Designing an antibody against an MmcQ/YjbR family protein

The target was a Bacteroidota protein from the MmcQ/YjbR family of DNA-binding proteins. Its binding site combined strands and loops, with aromatic and other nonpolar side chains lying alongside polar and charged ones. All structures and binding effects described here were computed from models rather than measured.

Target sequence: MDIEKFRLFCLSLPDTDEGMPFQGFFLNSRSILVFYVHSKMFCLLDIDNFESCTIKCHTDKIEELKDKYLAVANPFNLSKKHWISVGFDKDLSDEKILKLVEDSYELVKKNPKKN

Starting antibody Fv: VH: EVQLVESGGGLVQPGGSLRLSCAASGFTFSNYKMNWVRQAPGKGLEWVGEIWNYANDGTTHYAESVKGRFTISRDDSKNSLYLQMNSLKTEDTAVYYCARFFSLGDIGTSNDDNDNPWGQGTTVTVSS VL: DIVMTQTPLSLSVTPGQPASISCKSSQSLNAFNGSIMLNWVLQKPGQSPQRLIYEVSNRASGVPDRFSGSGSGTDFTLKISRVEAEDVGVYYCMQQDDLTTFGQGTKLEIK

This is the structural model for those sequences.
Amino acid sequence: MDIEKFRLFCLSLPDTDEGMPFQGFFLNSRSILVFYVHSKMFCLLDIDNFESCTIKCHTDKIEELKDKYLAVANPFNLSKKHWISVGFDKDLSDEKILKLVEDSYELVKKNPKKN
Amino acid sequence: EVQLVESGGGLVQPGGSLRLSCAASGFTFSNYKMNWVRQAPGKGLEWVGEIWNYANDGTTHYAESVKGRFTISRDDSKNSLYLQMNSLKTEDTAVYYCARFFSLGDIGTSNDDNDNPWGQGTTVTVSS
Amino acid sequence: DIVMTQTPLSLSVTPGQPASISCKSSQSLNAFNGSIMLNWVLQKPGQSPQRLIYEVSNRASGVPDRFSGSGSGTDFTLKISRVEAEDVGVYYCMQQDDLTTFGQGTKLEIK
Repeated sequence: MDIEKFRLFCLSLPDTDEGMPFQGFFLNSRSILVFYVHSKMFCLLDIDNFESCTIKCHTDKIEELKDKYLAVANPFNLSKKHWISVGFDKDLSDEKILKLVEDSYELVKKNPKKN
Repeated sequence: EVQLVESGGGLVQPGGSLRLSCAASGFTFSNYKMNWVRQAPGKGLEWVGEIWNYANDGTTHYAESVKGRFTISRDDSKNSLYLQMNSLKTEDTAVYYCARFFSLGDIGTSNDDNDNPWGQGTTVTVSS
Repeated sequence: DIVMTQTPLSLSVTPGQPASISCKSSQSLNAFNGSIMLNWVLQKPGQSPQRLIYEVSNRASGVPDRFSGSGSGTDFTLKISRVEAEDVGVYYCMQQDDLTTFGQGTKLEIK
């Protein structure tokens, strides 16, 4: 997976934004880039250690994906009921990973809390 | 100065209800996941539950001991965290703390900032 | 749920002597870039809890260097190289890998 290609894909989705909110937070999280839709997180990645991304997933699909793919694992410090880690250059193609990222975007976009 | 102040504790009979409040000041409350923790008399700390910030969809999670009876909510416009306690049991007797634990989903926070602030607590007594 | 088990539950120490507290999780805590969400919290008598150690081994601001933490997987340890009177209180390990859970606490007293 190419990091700039991945970043541009996330930003090509409508109403998205990016940020690095964790500088100085964890000793090993200063390089975490976060993608948002309507100010809600849908994808996180470490730009210095570009080995995986973290995305939202339907709760009822999480165990199936983790059982089926070595690339799919539990997230760090996020809800295991709503998030997965997806490793690059393993048993999922780049195209399938980007589809999972798009699915996360759609899931987060469809769940806005009204003011 | 960062402060968390709990209120709303009191004496209630088993089966009753009580609502706790936590007023936050000195930080951007809407950026943070918030927690409730309790401590029964002479006992250790027990996590009660959490509510995530808006960036994480306001998602809530609860300890099994309170699931279905307790509801956590927040009002970011009032910098306030709430705990609605229903179907109270004598086992729920405790000091209740609101607390900010840092989390990956928090916005603009630093782990090197002074702390994970805890309030001073409010006492709930469930007695017949 | 991840259960955190501390030993000992009570510790009486002569000032100037070392102390060691063990914390064991019911399942391995995940590491991310070498970070594990295992913290130590101190509750001094009559006070609210306060953070002591974060991410296994990092001292919170203002914590003396006589406090040290170590461990990985399921086994974690807090050490005090020389106990002082101000160290009295209850020490909790706390995991944030899957939700949040505390150990039972270890009460430290001066002998």

Numbering ran sequentially along each chain, not by an antibody scheme. In the starting model, heavy-chain CDR-H2 lay against target S39, K40 and M41, while CDR-H3 met target F22, F25, F26, N77 and L78. Light-chain CDR-L1 reached target N28, I32, D46 and F76, and CDR-L3 met target K80. Each mutant was built on and compared with the baseline, the best design up to that point.

The first mutant combined heavy-chain G108->F in CDR-H3 with light-chain F32->K in CDR-L1, and computed binding went down. The glycine had only grazed target P21, whereas the light-chain phenylalanine had rested on target I32 and F76. The mutant could not be placed reliably on the target, so its contacts were unknown. Either the bulk added to CDR-H3 or the charge placed beside a nonpolar patch could have been responsible. Neither replacement was kept.

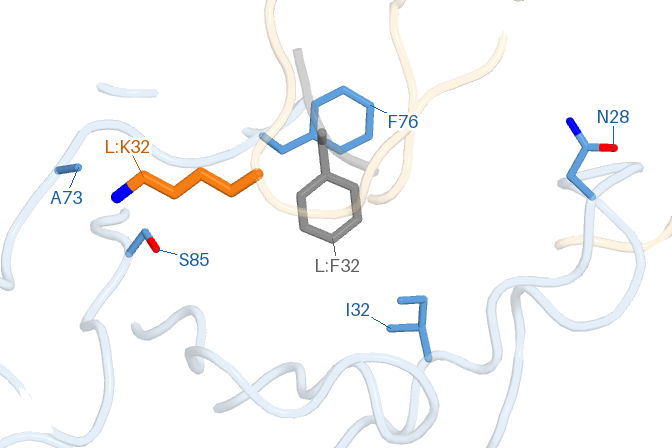
Light-chain F32->K near target N28, I32 and F76, with the old side chain in gray, the new one in orange and target residues in blue. Each close-up shows one of several predicted models, with close polar atoms joined by dashes; the text counts only contacts that most of the models share.

Heavy-chain I107->L, in CDR-H3, left the modelled interaction about as strong as before. Isoleucine had made marginal contact with target P21, and leucine lay against target Y36 instead. Elsewhere, heavy-chain Y54 picked up target K113, and heavy-chain K67 no longer sat near the like charge of target K81. These changes looked helpful but brought no clear benefit, and the baseline stayed as it was.

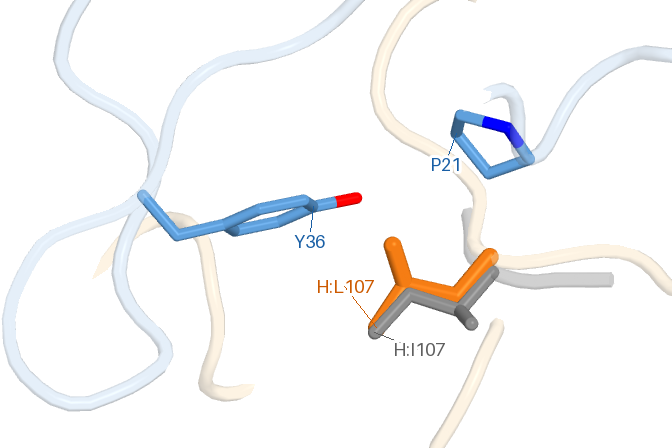
Heavy-chain I107->L with target P21 and Y36.

In CDR-H2, heavy-chain N56->F was predicted to destabilize the complex. Asparagine had sat against M41 on a target strand, and the mutant gave no dependable bound structure. Phenylalanine often pairs well with methionine, so the difficulty may have been the size and rigid shape of the ring rather than its nonpolar character. The replacement was dropped.

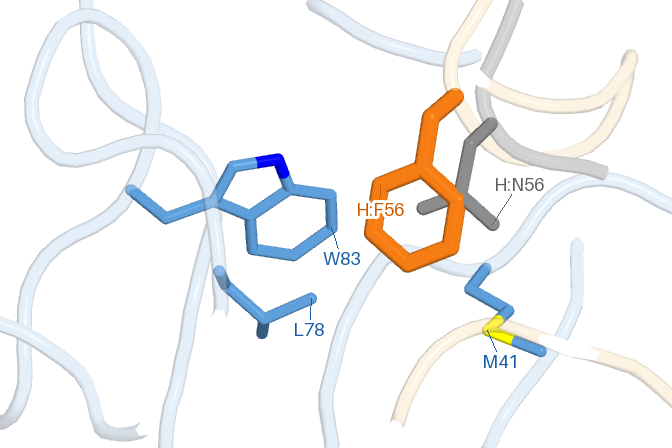
Heavy-chain N56->F with target M41, L78 and W83.

With light-chain N33->L, in CDR-L1, computed binding went down sharply. The asparagine had nestled against target N28, exchanging hydrogen bonds between side chain and backbone, and had also hydrogen-bonded to target D46. Leucine is similar in size, but its side chain can neither donate nor accept a hydrogen bond. Loss of this polar fit was the likely cause, although the mutant's position on the target was too uncertain to confirm it. Asparagine stayed.

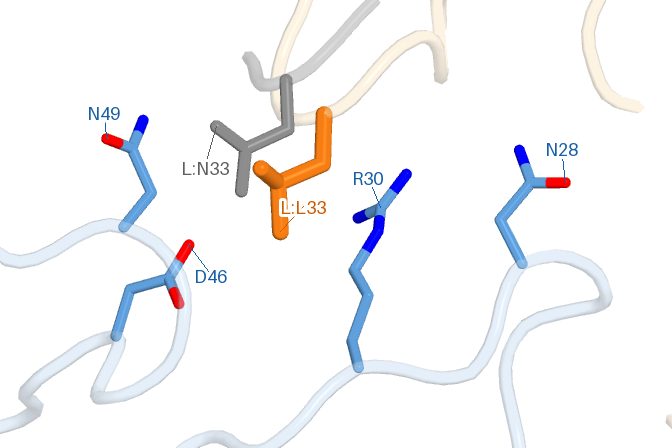
Light-chain N33->L with target N28, R30, D46 and N49.

Heavy-chain Y54->F, in CDR-H2, made essentially no difference to computed binding. The replacement removed only the hydroxyl group, and both rings leaned on target S39 and K40. This suggested that the hydroxyl contributed little in this setting. The baseline kept its tyrosine.

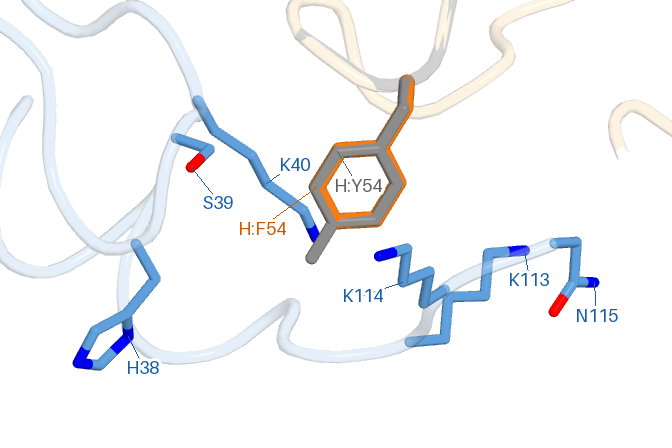
Heavy-chain Y54->F with target residues including H38, S39 and K40.

Heavy-chain N56->L and G58->Y were made together in CDR-H2, and the modelled interaction got stronger. Leucine preserved the contact with target M41 and also reached target W83, while position 58 had no consistent target partner as either glycine or tyrosine. New hydrogen bonds ran from heavy-chain Y54 to the backbone of target H38 and from light-chain N30 to the backbone of target P75. Leucine may have suited the nonpolar surface while fitting where phenylalanine could not, but neither replacement was tested alone, so the credit belonged to the pair. Both entered the baseline.

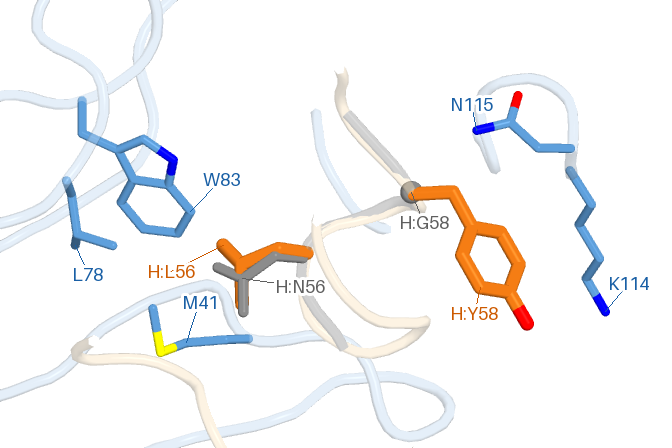
Heavy-chain N56->L and G58->Y with target M41, L78, W83, K114 and N115.

Heavy-chain G105->K, in CDR-H3, was predicted to destabilize the complex severely. Glycine had just brushed target F22, and no trustworthy binding arrangement emerged for lysine. So faint a contact did not explain the loss. Glycine takes little room and allows backbone angles that other residues disfavor, and the loop may have needed either property. The glycine was retained.

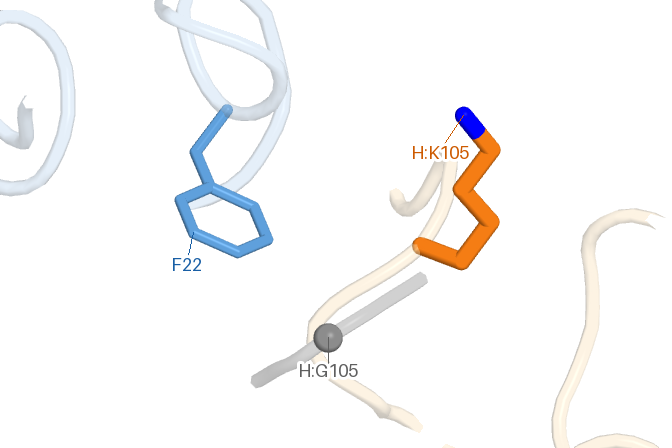
Heavy-chain G105->K, overlaid on the earlier design's pose, with target F22.

Computed binding went down with heavy-chain D57->G in CDR-H2. Aspartate had formed salt bridges with target K40 and K56 and had lain against target K40 and P112, whereas glycine merely skimmed target K113. Heavy-chain A55 gained packing with target M41, but heavy-chain Y54 lost its contacts with target H38 and K40. The lysine-bearing strands appeared to favor a negative charge opposite them. The baseline was unchanged.

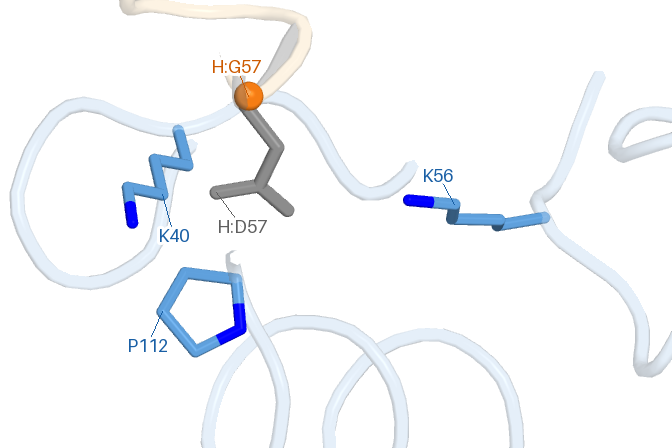
Heavy-chain D57->G with target K40, K56 and P112.

Heavy-chain G108->P, in CDR-H3, made the modelled interaction much stronger. In the current baseline, glycine had a backbone-to-backbone hydrogen bond with target P21. Proline gave that up and settled its ring against target P21, F22 and F25. Heavy-chain N114 also came to rest on target F25 and hydrogen-bonded to its backbone, although heavy-chain Y54 lost its contacts with target H38 and K40. The compact nonpolar ring probably suited this aromatic loop, and it may also have stiffened CDR-H3 in a useful shape. The earlier phenylalanine at this position had come with a second replacement, so it offered no clean comparison. Proline joined the baseline.

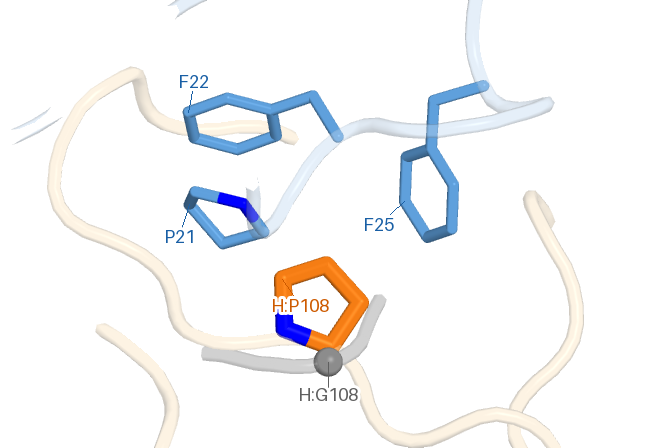
Heavy-chain G108->P with target P21, F22 and F25.

In CDR-L3, light-chain D97->E was predicted to stabilize the complex. Both residues made a backbone-to-backbone hydrogen bond with target N77, but glutamate, longer by a methylene group, also lay against target F76. Elsewhere, heavy-chain H61 gained packing with target S79, and light-chain N33 gained packing with target I32 and a hydrogen bond from its backbone to target D46. Light-chain M37 lost contact with target N77. Since the charge was unchanged, the benefit plausibly came from extra reach and small adjustments across the interface. The replacement was carried forward.

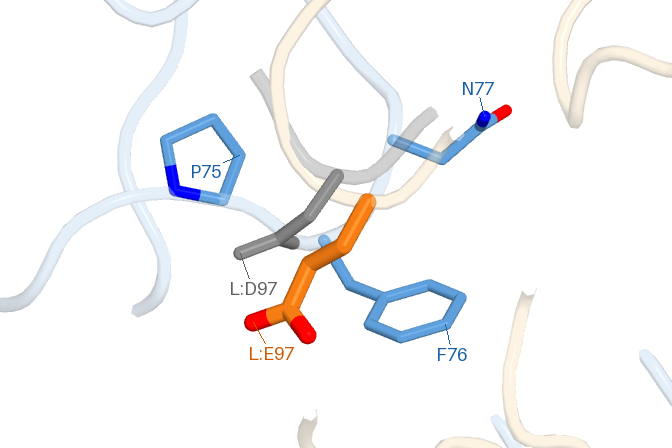
Light-chain D97->E with target P75, F76 and N77.

When heavy-chain S103->Q in CDR-H3 was paired with light-chain E55->V in CDR-L2, computed binding fell steeply. Serine and glutamine alike had only glancing contact with target F22 and N77. The glutamate had grazed target F26, and valine found no lasting partner. Target D46, meanwhile, lost its packing with light-chain F32 and its hydrogen bond to the backbone of light-chain N33. The replaced residues' own contacts did not explain so large a drop, which may have reflected a change in loop shape caused by either or both. Neither was kept.

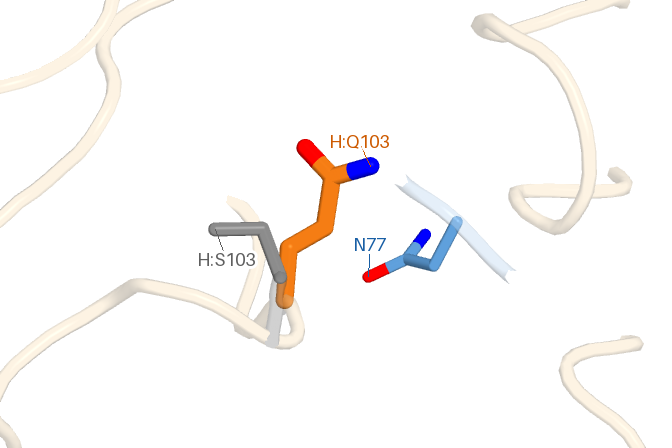
Heavy-chain S103->Q with target N77.

A mutant with heavy-chain F102->Y and L104->F, both in CDR-H3, left the predicted stability of the complex about the same. Position 102 kept target F26 and traded target F22 for F25. Position 104 exchanged target L44 and L78 for F22 and I32, while holding on to target F76 and N77 and its backbone hydrogen bond to the latter. Further packing appeared between heavy-chain Y58 and target N115, heavy-chain N114 and target F26, and light-chain M37 and target N77. This nonpolar region seemed to accept the larger pair without rewarding it, and the baseline stood.

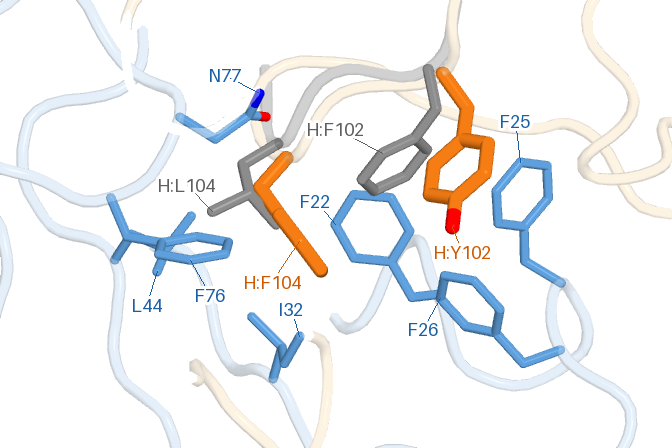
Heavy-chain F102->Y and L104->F with target F22, F25, F26, I32, L44, F76 and N77.

The modelled interaction got far weaker with light-chain N33->R in CDR-L1. By this stage the asparagine was tucked against target R30, I32 and D46. Its backbone hydrogen-bonded to target R30 and D46, and its side chain to target D46 and D48. Arginine formed salt bridges with those aspartates, lay against target N28 and D46, and hydrogen-bonded to target S31 and the backbone of target N28. However, the bonds from its own backbone were gone, and light-chain F32 lost contact with target D46. Together with the leucine mutant, this suggested a need for a short polar residue, with complementary charge a poor substitute for close fit. Arginine was rejected.

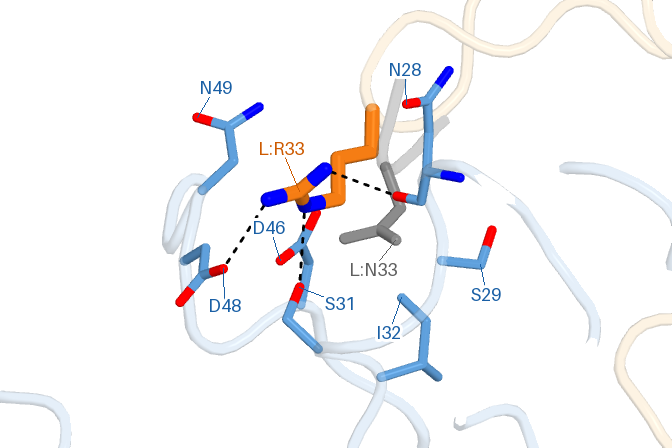
Light-chain N33->R with target residues including N28, S31, D46 and D48.

Heavy-chain A55->Y, in CDR-H2, lowered computed binding. Alanine had made a backbone-to-backbone hydrogen bond with target M41. Tyrosine lost that bond and leaned on target S39, while neighboring heavy-chain Y54 lost its own contact with that serine. A small side chain probably let the loop approach the target strand closely enough for the backbones to pair. Alanine was retained.

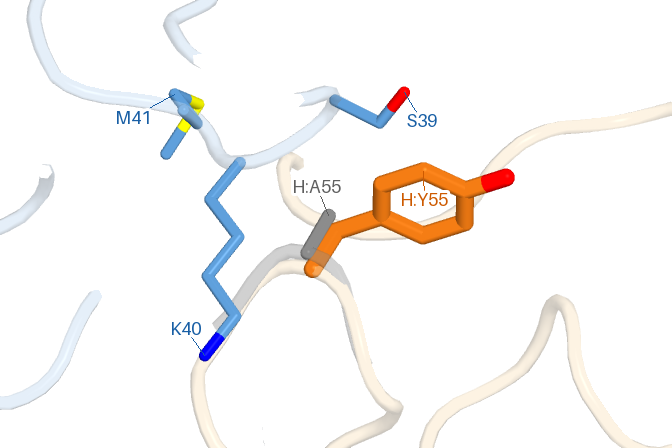
Heavy-chain A55->Y with target S39, K40 and M41.

The best design carried heavy-chain N56->L, G58->Y and G108->P together with light-chain D97->E. Its interface was modelled with confidence, and its computed binding was far stronger than that of the starting antibody.

Final antibody Fv: VH: EVQLVESGGGLVQPGGSLRLSCAASGFTFSNYKMNWVRQAPGKGLEWVGEIWNYALDYTTHYAESVKGRFTISRDDSKNSLYLQMNSLKTEDTAVYYCARFFSLGDIPTSNDDNDNPWGQGTTVTVSS VL: DIVMTQTPLSLSVTPGQPASISCKSSQSLNAFNGSIMLNWVLQKPGQSPQRLIYEVSNRASGVPDRFSGSGSGTDFTLKISRVEAEDVGVYYCMQQEDLTTFGQGTKLEIK

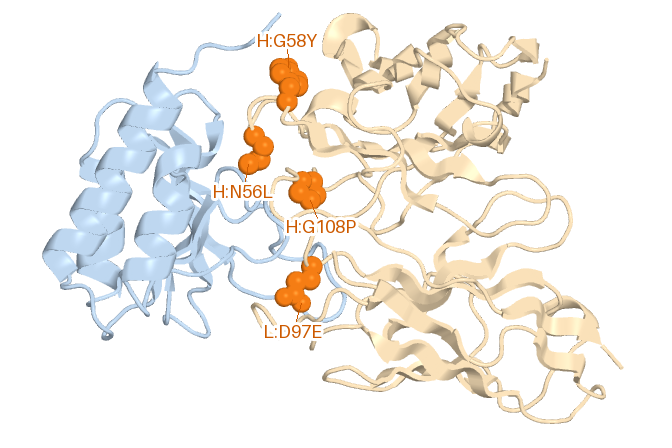
The whole final complex, with the target in pale blue, the antibody in pale orange and the side chains that differ from the start as orange spheres.

Overall, the predictions favored compact nonpolar side chains against the target's aromatic surfaces. In CDR-H3 this meant heavy-chain P108 on target P21, F22 and F25, supported by heavy-chain F102 and L104, which tolerated a joint change to larger aromatic residues. In CDR-H2, they favored a small residue at heavy-chain 55 for backbone pairing with target M41, leucine at 56 beside target M41 and W83 (tested only with tyrosine at 58), and aspartate at 57 facing target K40 and K56. Either tyrosine or phenylalanine served at heavy-chain 54. On the light chain, they favored asparagine at 33 for hydrogen bonding around target D46 and D48, and glutamate at 97 against target F76 and N77. Light-chain F32 covered target I32, L44 and F76, and light-chain D98 paired with target K80.

The predictions disfavored aromatic bulk at heavy-chain 55 or 56, removal of the acidic side chain at heavy-chain 57, lysine in place of heavy-chain G105, and a nonpolar or long basic residue at light-chain 33. They also disfavored heavy-chain G108->F with light-chain F32->K, and heavy-chain S103->Q with light-chain E55->V, each judged only as a pair. A residue with little direct target contact was not necessarily safe to replace.